Substitutions in a minibinder against a Unionidae galectin

A binder for this site on a galectin from Unionidae has to cover a set of beta strands where nonpolar side chains lie among lysines, asparagines and glutamines. Burying nonpolar surface is generally favorable, but taking water away from the neighboring charges and amides has a cost.

The target sequence is MASETSGGSLSQHLEIPFVRSVSLNENSKIIIKGRPLEGASRFNIWFQIGADPEPDNVAFAYDARFNYGSDKNVVVCSHRMGEGSCSEERNTYHFPFVQGHRFKIMILVNLDHYQIQVGSHVTKFYHRFAIQDVDTLRIDGNIELIDVKVMS

The starting design, a helical minibinder of 82 residues, is DKEKFLKYVKKILKILEEGIKKGEDKEKLYKEGLKAIKKGIKEYEKANKKEAKIFRALLKSVKNVKDLMSALKLIIMQLEDN

Backbone model:
């Protein structure tokens, strides 16, 4: 690994897709700072069970859609359980993201749900899987990722 | 200021957590905690109107002591970031 290739760099951008091993408990906190690209179609955050890029089980998916298929300015929260189980919760009310503008997403892991805050916008997603089953955080899509903090 | 408000929010949260652990009346804890955080936000607004607005928005959907504790934790996260 060439860890010293840019020793004079004052800033760095995180690679997309961003993948990190995580361990979550009640009161775990995740802060994601980024900026949707100009003309962005969508970006997403997945709490996965297993690191597979095409995982069978996704405990929580947060999908911000600016213009994707027929979706415009909607947050879609969902899960994936096995080969076909999936339920979506859609929120078009006060869509909090603007292409080209920085955002901060704060996620609090409560006993019975994830609570997601972006400015004044709050989303709850009740657990479909045990908190401790989640082992992988994946962030992907049309986004410049600035910072990711996971505090357990 | 920000540090005083942060300590105040943490104190409210600790009181709620300890009260629940001791089996105190949840409705009473909720009402007293909600009153305390609203008072704190009003004072903090003098220092940061934008954040105070965000914190009030978090409280809009709070209906019980568990909701209130989650809101307090998010306020703490916001104040501690940077």
């Amino acid at each position: 690994m060439a860890s010293e290739t840019s020793g004079g760099s004052l800033s760095q951008h995180l690679e997309i897709p961003f993948v990190r091993s995580v361990s979550l408990n009640e009161n775990s906190k995740i802060i994601i700072k980024g900026r949707p690209l100009e003309g962005a179609s969508r970006f997403n955050i997945w709490f996965q069970i297993g690191a597979d890029p095409e995982p069978d089980n996704v405990a929580f998916a947060y999908d911000a859609r600016f213009n994707y298929g027929s979706d415009k300015n909607v947050v879609v929260c969902s899960h994936r359980m096995g080969e076909g189980s999936c339920s979506e919760e859609r929120n078009t009310y006060h869509f909090p993201f603007v292409q080209g503008h920085r955002f901060k997403i704060m996620i609090l892991v409560n006993l019975d749900h994830y609570q997601i805050q972006v400015g004044s916008h709050v989303t709850k997603f009740y657990h479909r899987f045990a908190i401790q089953d989640v082992d992988t955080l994946r962030i992907d899509g049309n986004i410049e990722l600035i910072d990711v903090k996971v505090m357990s | 200021d920000k540090e005083k408000f942060l300590k105040y929010v943490k104190k409210i949260l600790k009181i709620l957590e300890e009260g629940i652990k001791k089996g105190e009346d949840k409705e009473k804890l909720y009402k007293e905690g909600l009153k305390a955080i609203k008072k704190g936000i009003k004072e903090y607004e003098k220092a940061n109107k934008k954040e105070a607005k965000i914190f009030r928005a978090l409280l809009k959907s709070v209906k019980n002591v568990k909701d209130l504790m989650s809101a307090l934790k998010l306020i703490i996260m916001q104040l501690e970031d940077n």

All structures here are modeled, and the effects on binding are estimates that no experiment has tested.

At the start, binder helix 4 lies across the strands, presenting D67, S70, K73, L74, M77 and Q78. Binder L58 reaches the target from helix 3, and D81 from the terminal loop. Substitutions always refer to the binder, and each design is built on the current lead and compared with it.

The first design combines V9->T and S61->T, and predicted affinity increases. Neither position 9 in helix 1 nor position 61 in helix 3 keeps contact with the target before or after, so the contacts do not explain the gain, and neither substitution can be credited alone. Both carry forward in the current lead.

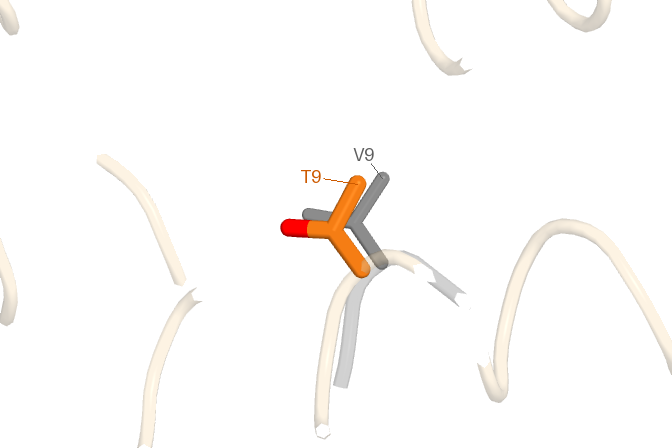
V9->T, with the old side chain gray and the new one orange; target residues, blue in close-ups, are too distant to appear here. Here and below, any dashes link polar atoms that lie close in one sampled model; a bond that most other predictions lack is treated as absent in the text.

Pairing R56->Q with Q78->T is expected to reduce affinity. Position 56 in helix 3 has no lasting target contact with either side chain. Binder Q78 hydrogen-bonds to target K104 and rests against target M106, whereas threonine keeps only the M106 contact. The lost hydrogen bond is a plausible cause, though this pair cannot establish it. The lead is unchanged.

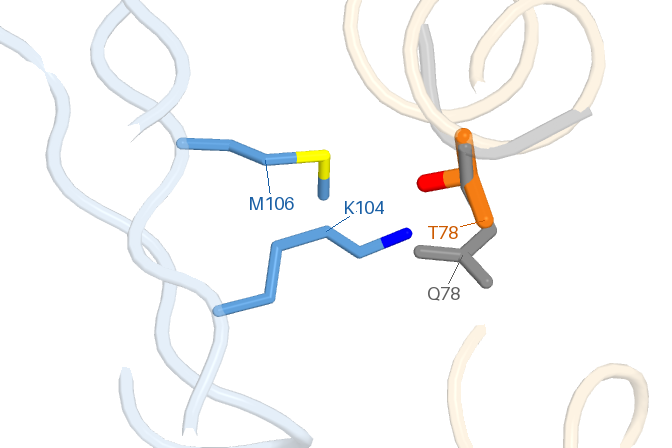
Q78->T beside target K104 and M106.

With M77->Q and N82->A, predicted affinity decreases sharply. In the lead, binder M77 lies against target K29, I31 and M106, while the terminal N82 only grazes target K33. The variant cannot be placed reliably on the target, so its contacts are unknown. A polar amide may suit the methionine's largely nonpolar surroundings poorly, but the two effects are not separated. Neither substitution is kept.

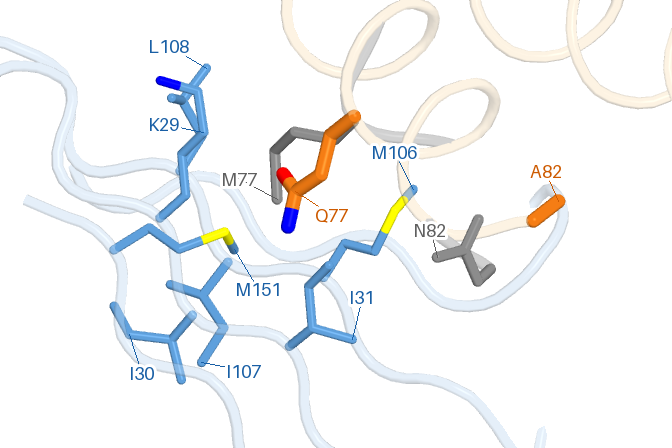
M77->Q and N82->A, overlaid on the lead's pose, with target residues including K29, I31, M106 and L108.

Q78->T on its own is predicted to diminish binding. Threonine loses the hydrogen bond to target K104 and only brushes that lysine and target M106. This substitution is therefore unfavorable even without R56->Q, probably because the short, branched side chain lacks glutamine's reach. Q78 stays.

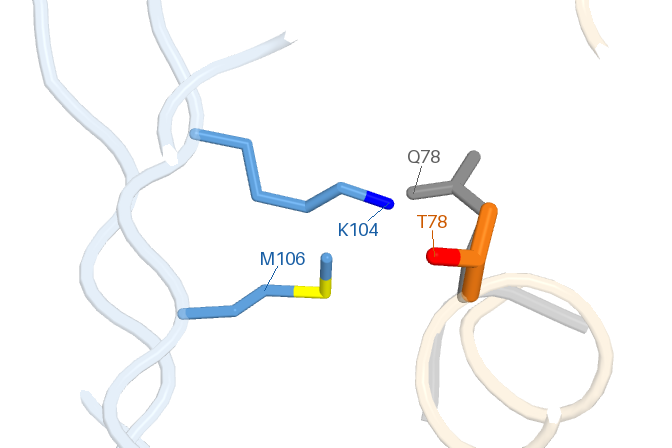
Q78->T with target K104 and M106.

The next design makes K66->Q and S70->T in helix 4, leaving predicted affinity about the same. Binder K66 gives up a salt bridge to target D112, and glutamine finds no steady partner. T70 keeps serine's hydrogen bond to target N110 and adds contact with target Q115, while binder L74 loses contact with target L108. These changes may offset one another, or each may matter little. The lead is retained.

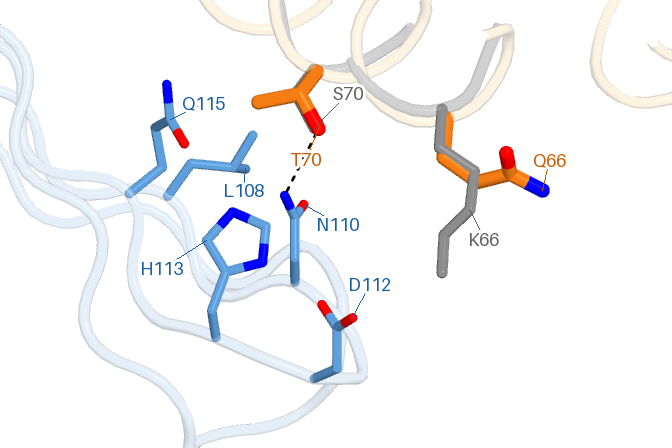
S70->T and K66->Q near target N110, D112 and Q115.

M77->E is expected to reduce affinity greatly. No dependable bound arrangement emerges for the variant. Target K29 might seem a partner for glutamate, but the methionine also covers target I31 and M106, where burying a charge would be costly. Together with the earlier glutamine design, this suggests that position 77 needs a nonpolar side chain, and methionine remains.

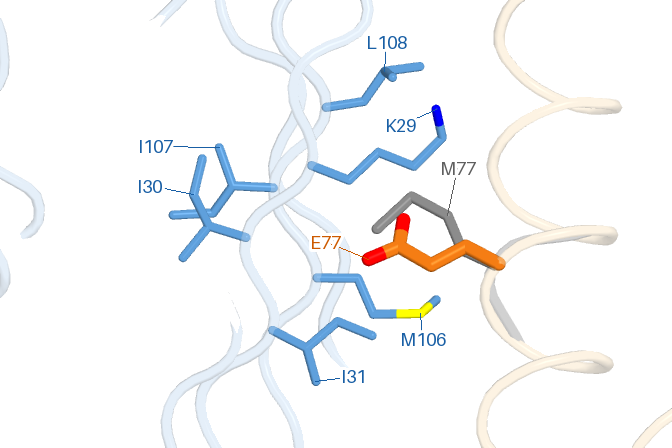
M77->E, superimposed on the lead's pose, near target K29, I31 and M106.

A71->I, in helix 4, is predicted to boost binding. Alanine makes no persistent target contact, while isoleucine lightly touches target Q115 and V122. Elsewhere, binder L58 gains contact with target S120 and binder S70 gains a hydrogen bond to target Q115, although binder L74 loses target L108. The larger side chain may help by settling the helices against the strands, as well as through its own modest contact. This design becomes the current lead, carrying T9, T61 and I71.

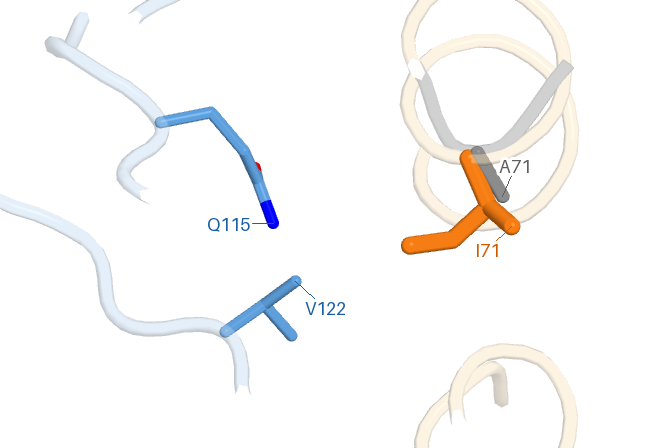
A71->I next to target Q115 and V122.

Predicted affinity decreases when K4->E and Q78->E are made together. Position 4 in helix 1 has no steady target partner in either form. E78 forms a salt bridge with target K104 in place of glutamine's hydrogen bond, but loses the contact with target M106. As with threonine, the residue fails to keep both of glutamine's interactions, which may explain the result, although K4->E could contribute. Both are dropped.

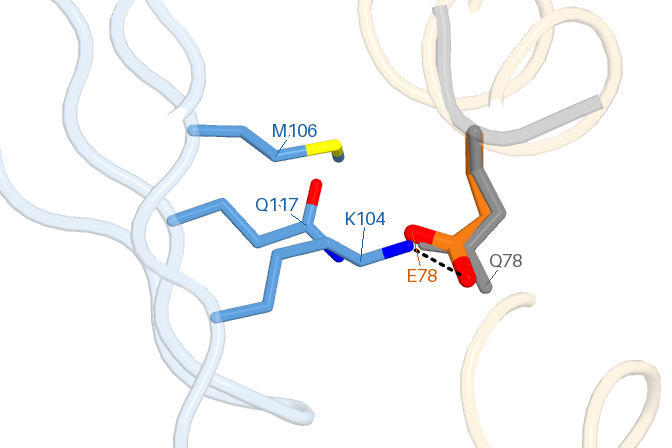
Q78->E with target K104, M106 and Q117.

Combining I54->R with D81->L brings a large decrease in predicted affinity. In the lead, I54 in helix 3 skims target Q117, G119 and S120. Binder D81 sits against target I31 and forms salt bridges with target K33, K104 and K149. The variant has no trustworthy placement. Removing an acid from this lysine cluster and adding a positive charge elsewhere could both be harmful, and neither is carried forward.

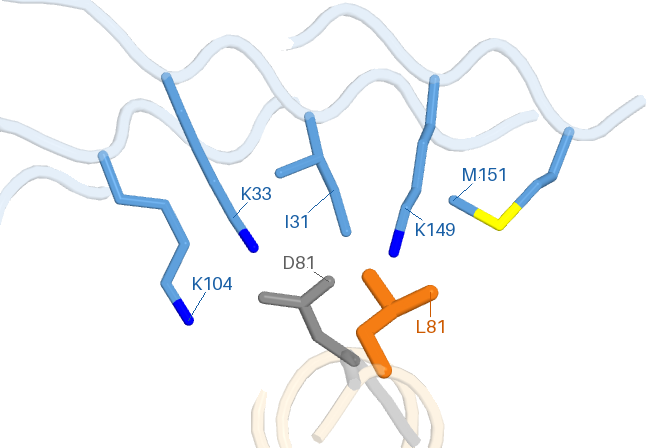
D81->L, overlaid on the lead's pose, among target I31, K33, K104 and K149.

L74->F is predicted to diminish binding substantially. Leucine lies against target Q115 and Q117. Phenylalanine keeps those contacts and adds target M106 and L108, while binder I54 settles against target G119. The contacts alone do not explain the loss. One possibility is that the rigid ring fits only with strain, so that touching more of the target brings no benefit. The lead keeps leucine.

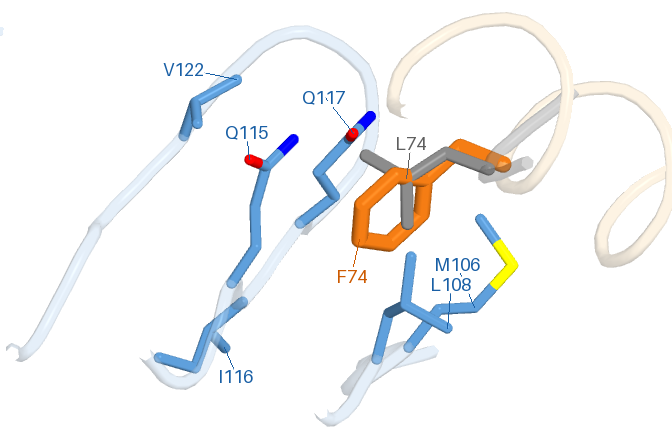
L74->F among target M106, L108, Q115 and Q117.

For L58->E with M77->Q, predicted affinity decreases steeply. Binder L58 normally covers target Q117 and S120, and M77 covers target K29, I31 and M106. With both made polar, the model gives no reliable bound position. This agrees with the other replacements of M77, but leaves the share of L58->E unknown. The lead stands.

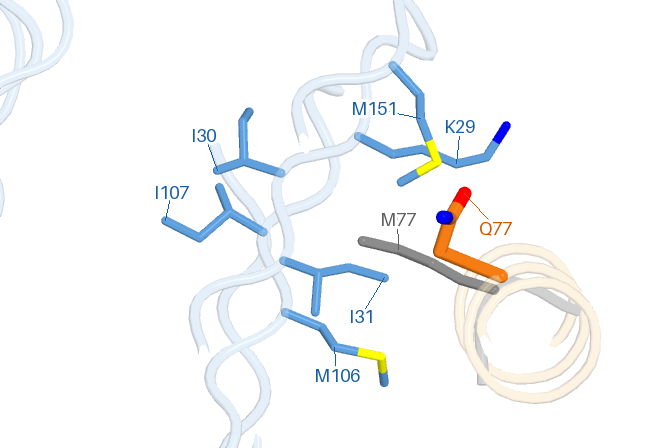
M77->Q, placed on the lead's pose, beside target K29, I31 and M106.

D1->M has essentially no effect on predicted affinity. Neither aspartate nor methionine at the binder's N-terminus holds a contact with the target, which is consistent with the result. The substitution is not adopted.

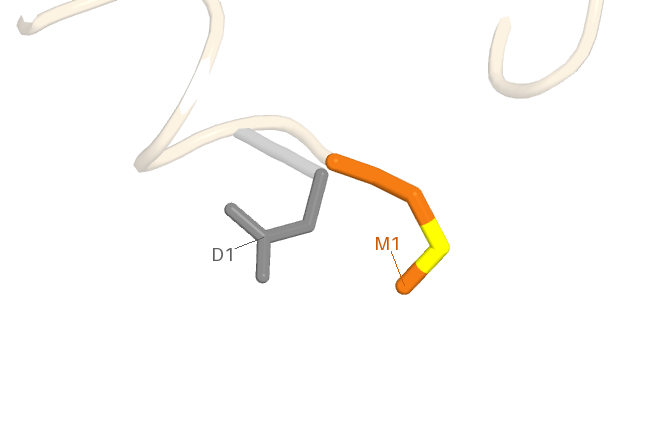
D1->M, with no target residue near enough to draw.

D81->W is expected to reduce affinity severely. Tryptophan lies against target I31, K149 and M151, but the salt bridges to target K33, K104 and K149 disappear. Added nonpolar contact apparently cannot replace a negative charge among these lysines, a reading that also fits the design containing D81->L. Aspartate stays.

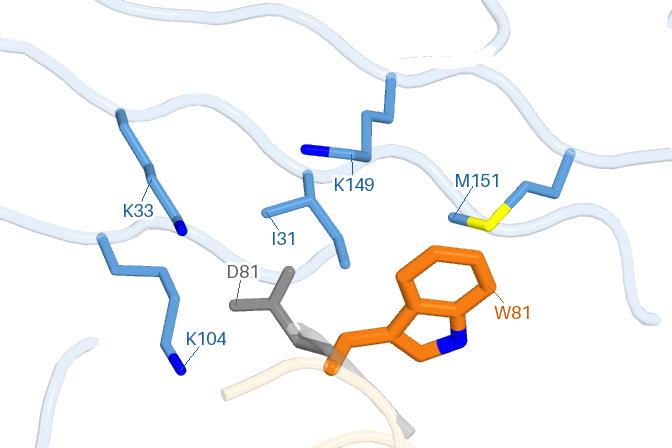
D81->W with target I31, K33, K104, K149 and M151.

Together, I54->Q and L74->N are predicted to diminish binding greatly. They replace a light contact around target G119 and the leucine that rests on target Q115 and Q117, and the resulting complex is too uncertain to assign contacts. Both exchange a hydrocarbon side chain for an amide, so lost nonpolar packing is a reasonable guess. Neither enters the lead.

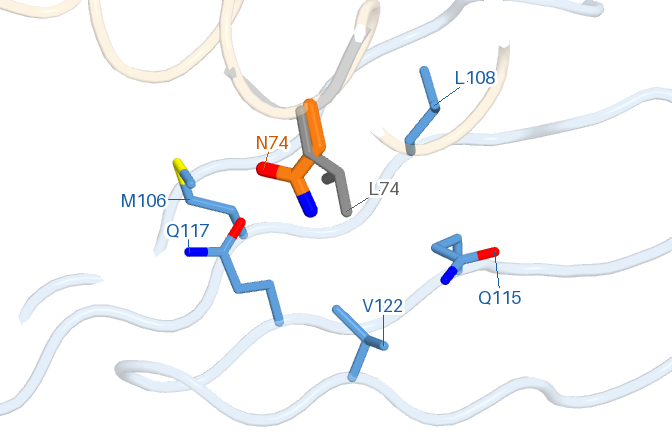
L74->N, superimposed on the lead's pose, near target M106, L108, Q115 and Q117.

With L58->Q, predicted affinity decreases by a wide margin. Glutamine still lies against target Q117 and now hydrogen-bonds to it, but loses leucine's contact with target S120. Binder L74 gains contact with target V122. The new hydrogen bond probably fails to repay the cost of dehydrating an amide, and a preference for nonpolar cover would also fit the L58->E design. Leucine is retained.

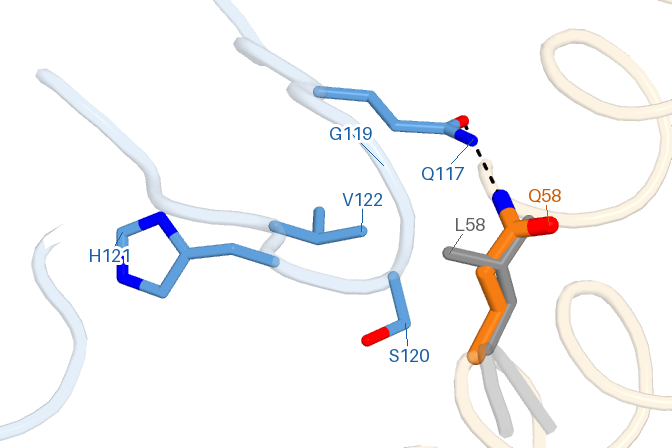
L58->Q beside target Q117, S120 and V122.

I54->Q alone is expected to reduce affinity. Glutamine rests on target G119, replacing isoleucine's glancing contacts with target Q117, G119 and S120. Nonpolar character may matter even at this edge, and isoleucine stays. The loss is smaller than when L74->N is also present, suggesting that the asparagine adds a penalty of its own.

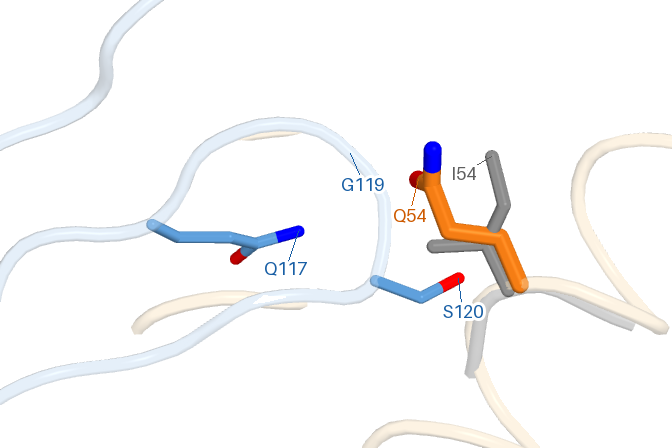
I54->Q near target Q117, G119 and S120.

The best design overall carries V9->T, S61->T and A71->I. Its predicted affinity is much higher than that of the starting design, and its interface is modeled with confidence.

Its sequence is DKEKFLKYTKKILKILEEGIKKGEDKEKLYKEGLKAIKKGIKEYEKANKKEAKIFRALLKTVKNVKDLMSILKLIIMQLEDN

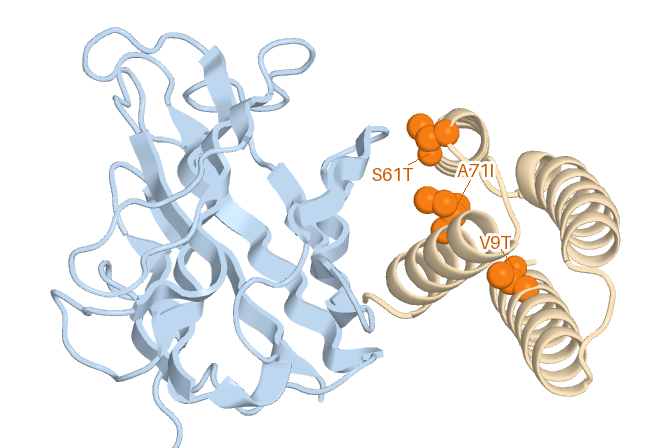
The final complex, with the target pale blue, the binder pale orange, and the side chains changed by V9->T, S61->T and A71->I as orange spheres.

The predictions favor a binder that combines well-fitted nonpolar side chains with specific polar partners for the target's lysines. The nonpolar positions are M77 over target K29, I31 and M106, L74 against target Q115 and Q117, and L58 against target Q117 and S120, supported by isoleucines at binder positions 54 and 71. Binder position 81 favors an acid among target K33, K104 and K149, and position 78 a glutamine that reaches both target K104 and M106. Threonines at binder positions 9 and 61 are favored as a pair, without an evident contact to explain it.

The modeled interface also pairs binder D67 with target K124 and binder K73 with target N27 and L108, though neither is varied here. Binder K66 and S70 tolerate a joint change to glutamine and threonine. The predictions argue against polar or charged replacements at 58 and 77, glutamine at 54, phenylalanine and probably asparagine at 74, threonine and possibly glutamate at 78, and a hydrophobic residue in place of the acid at 81.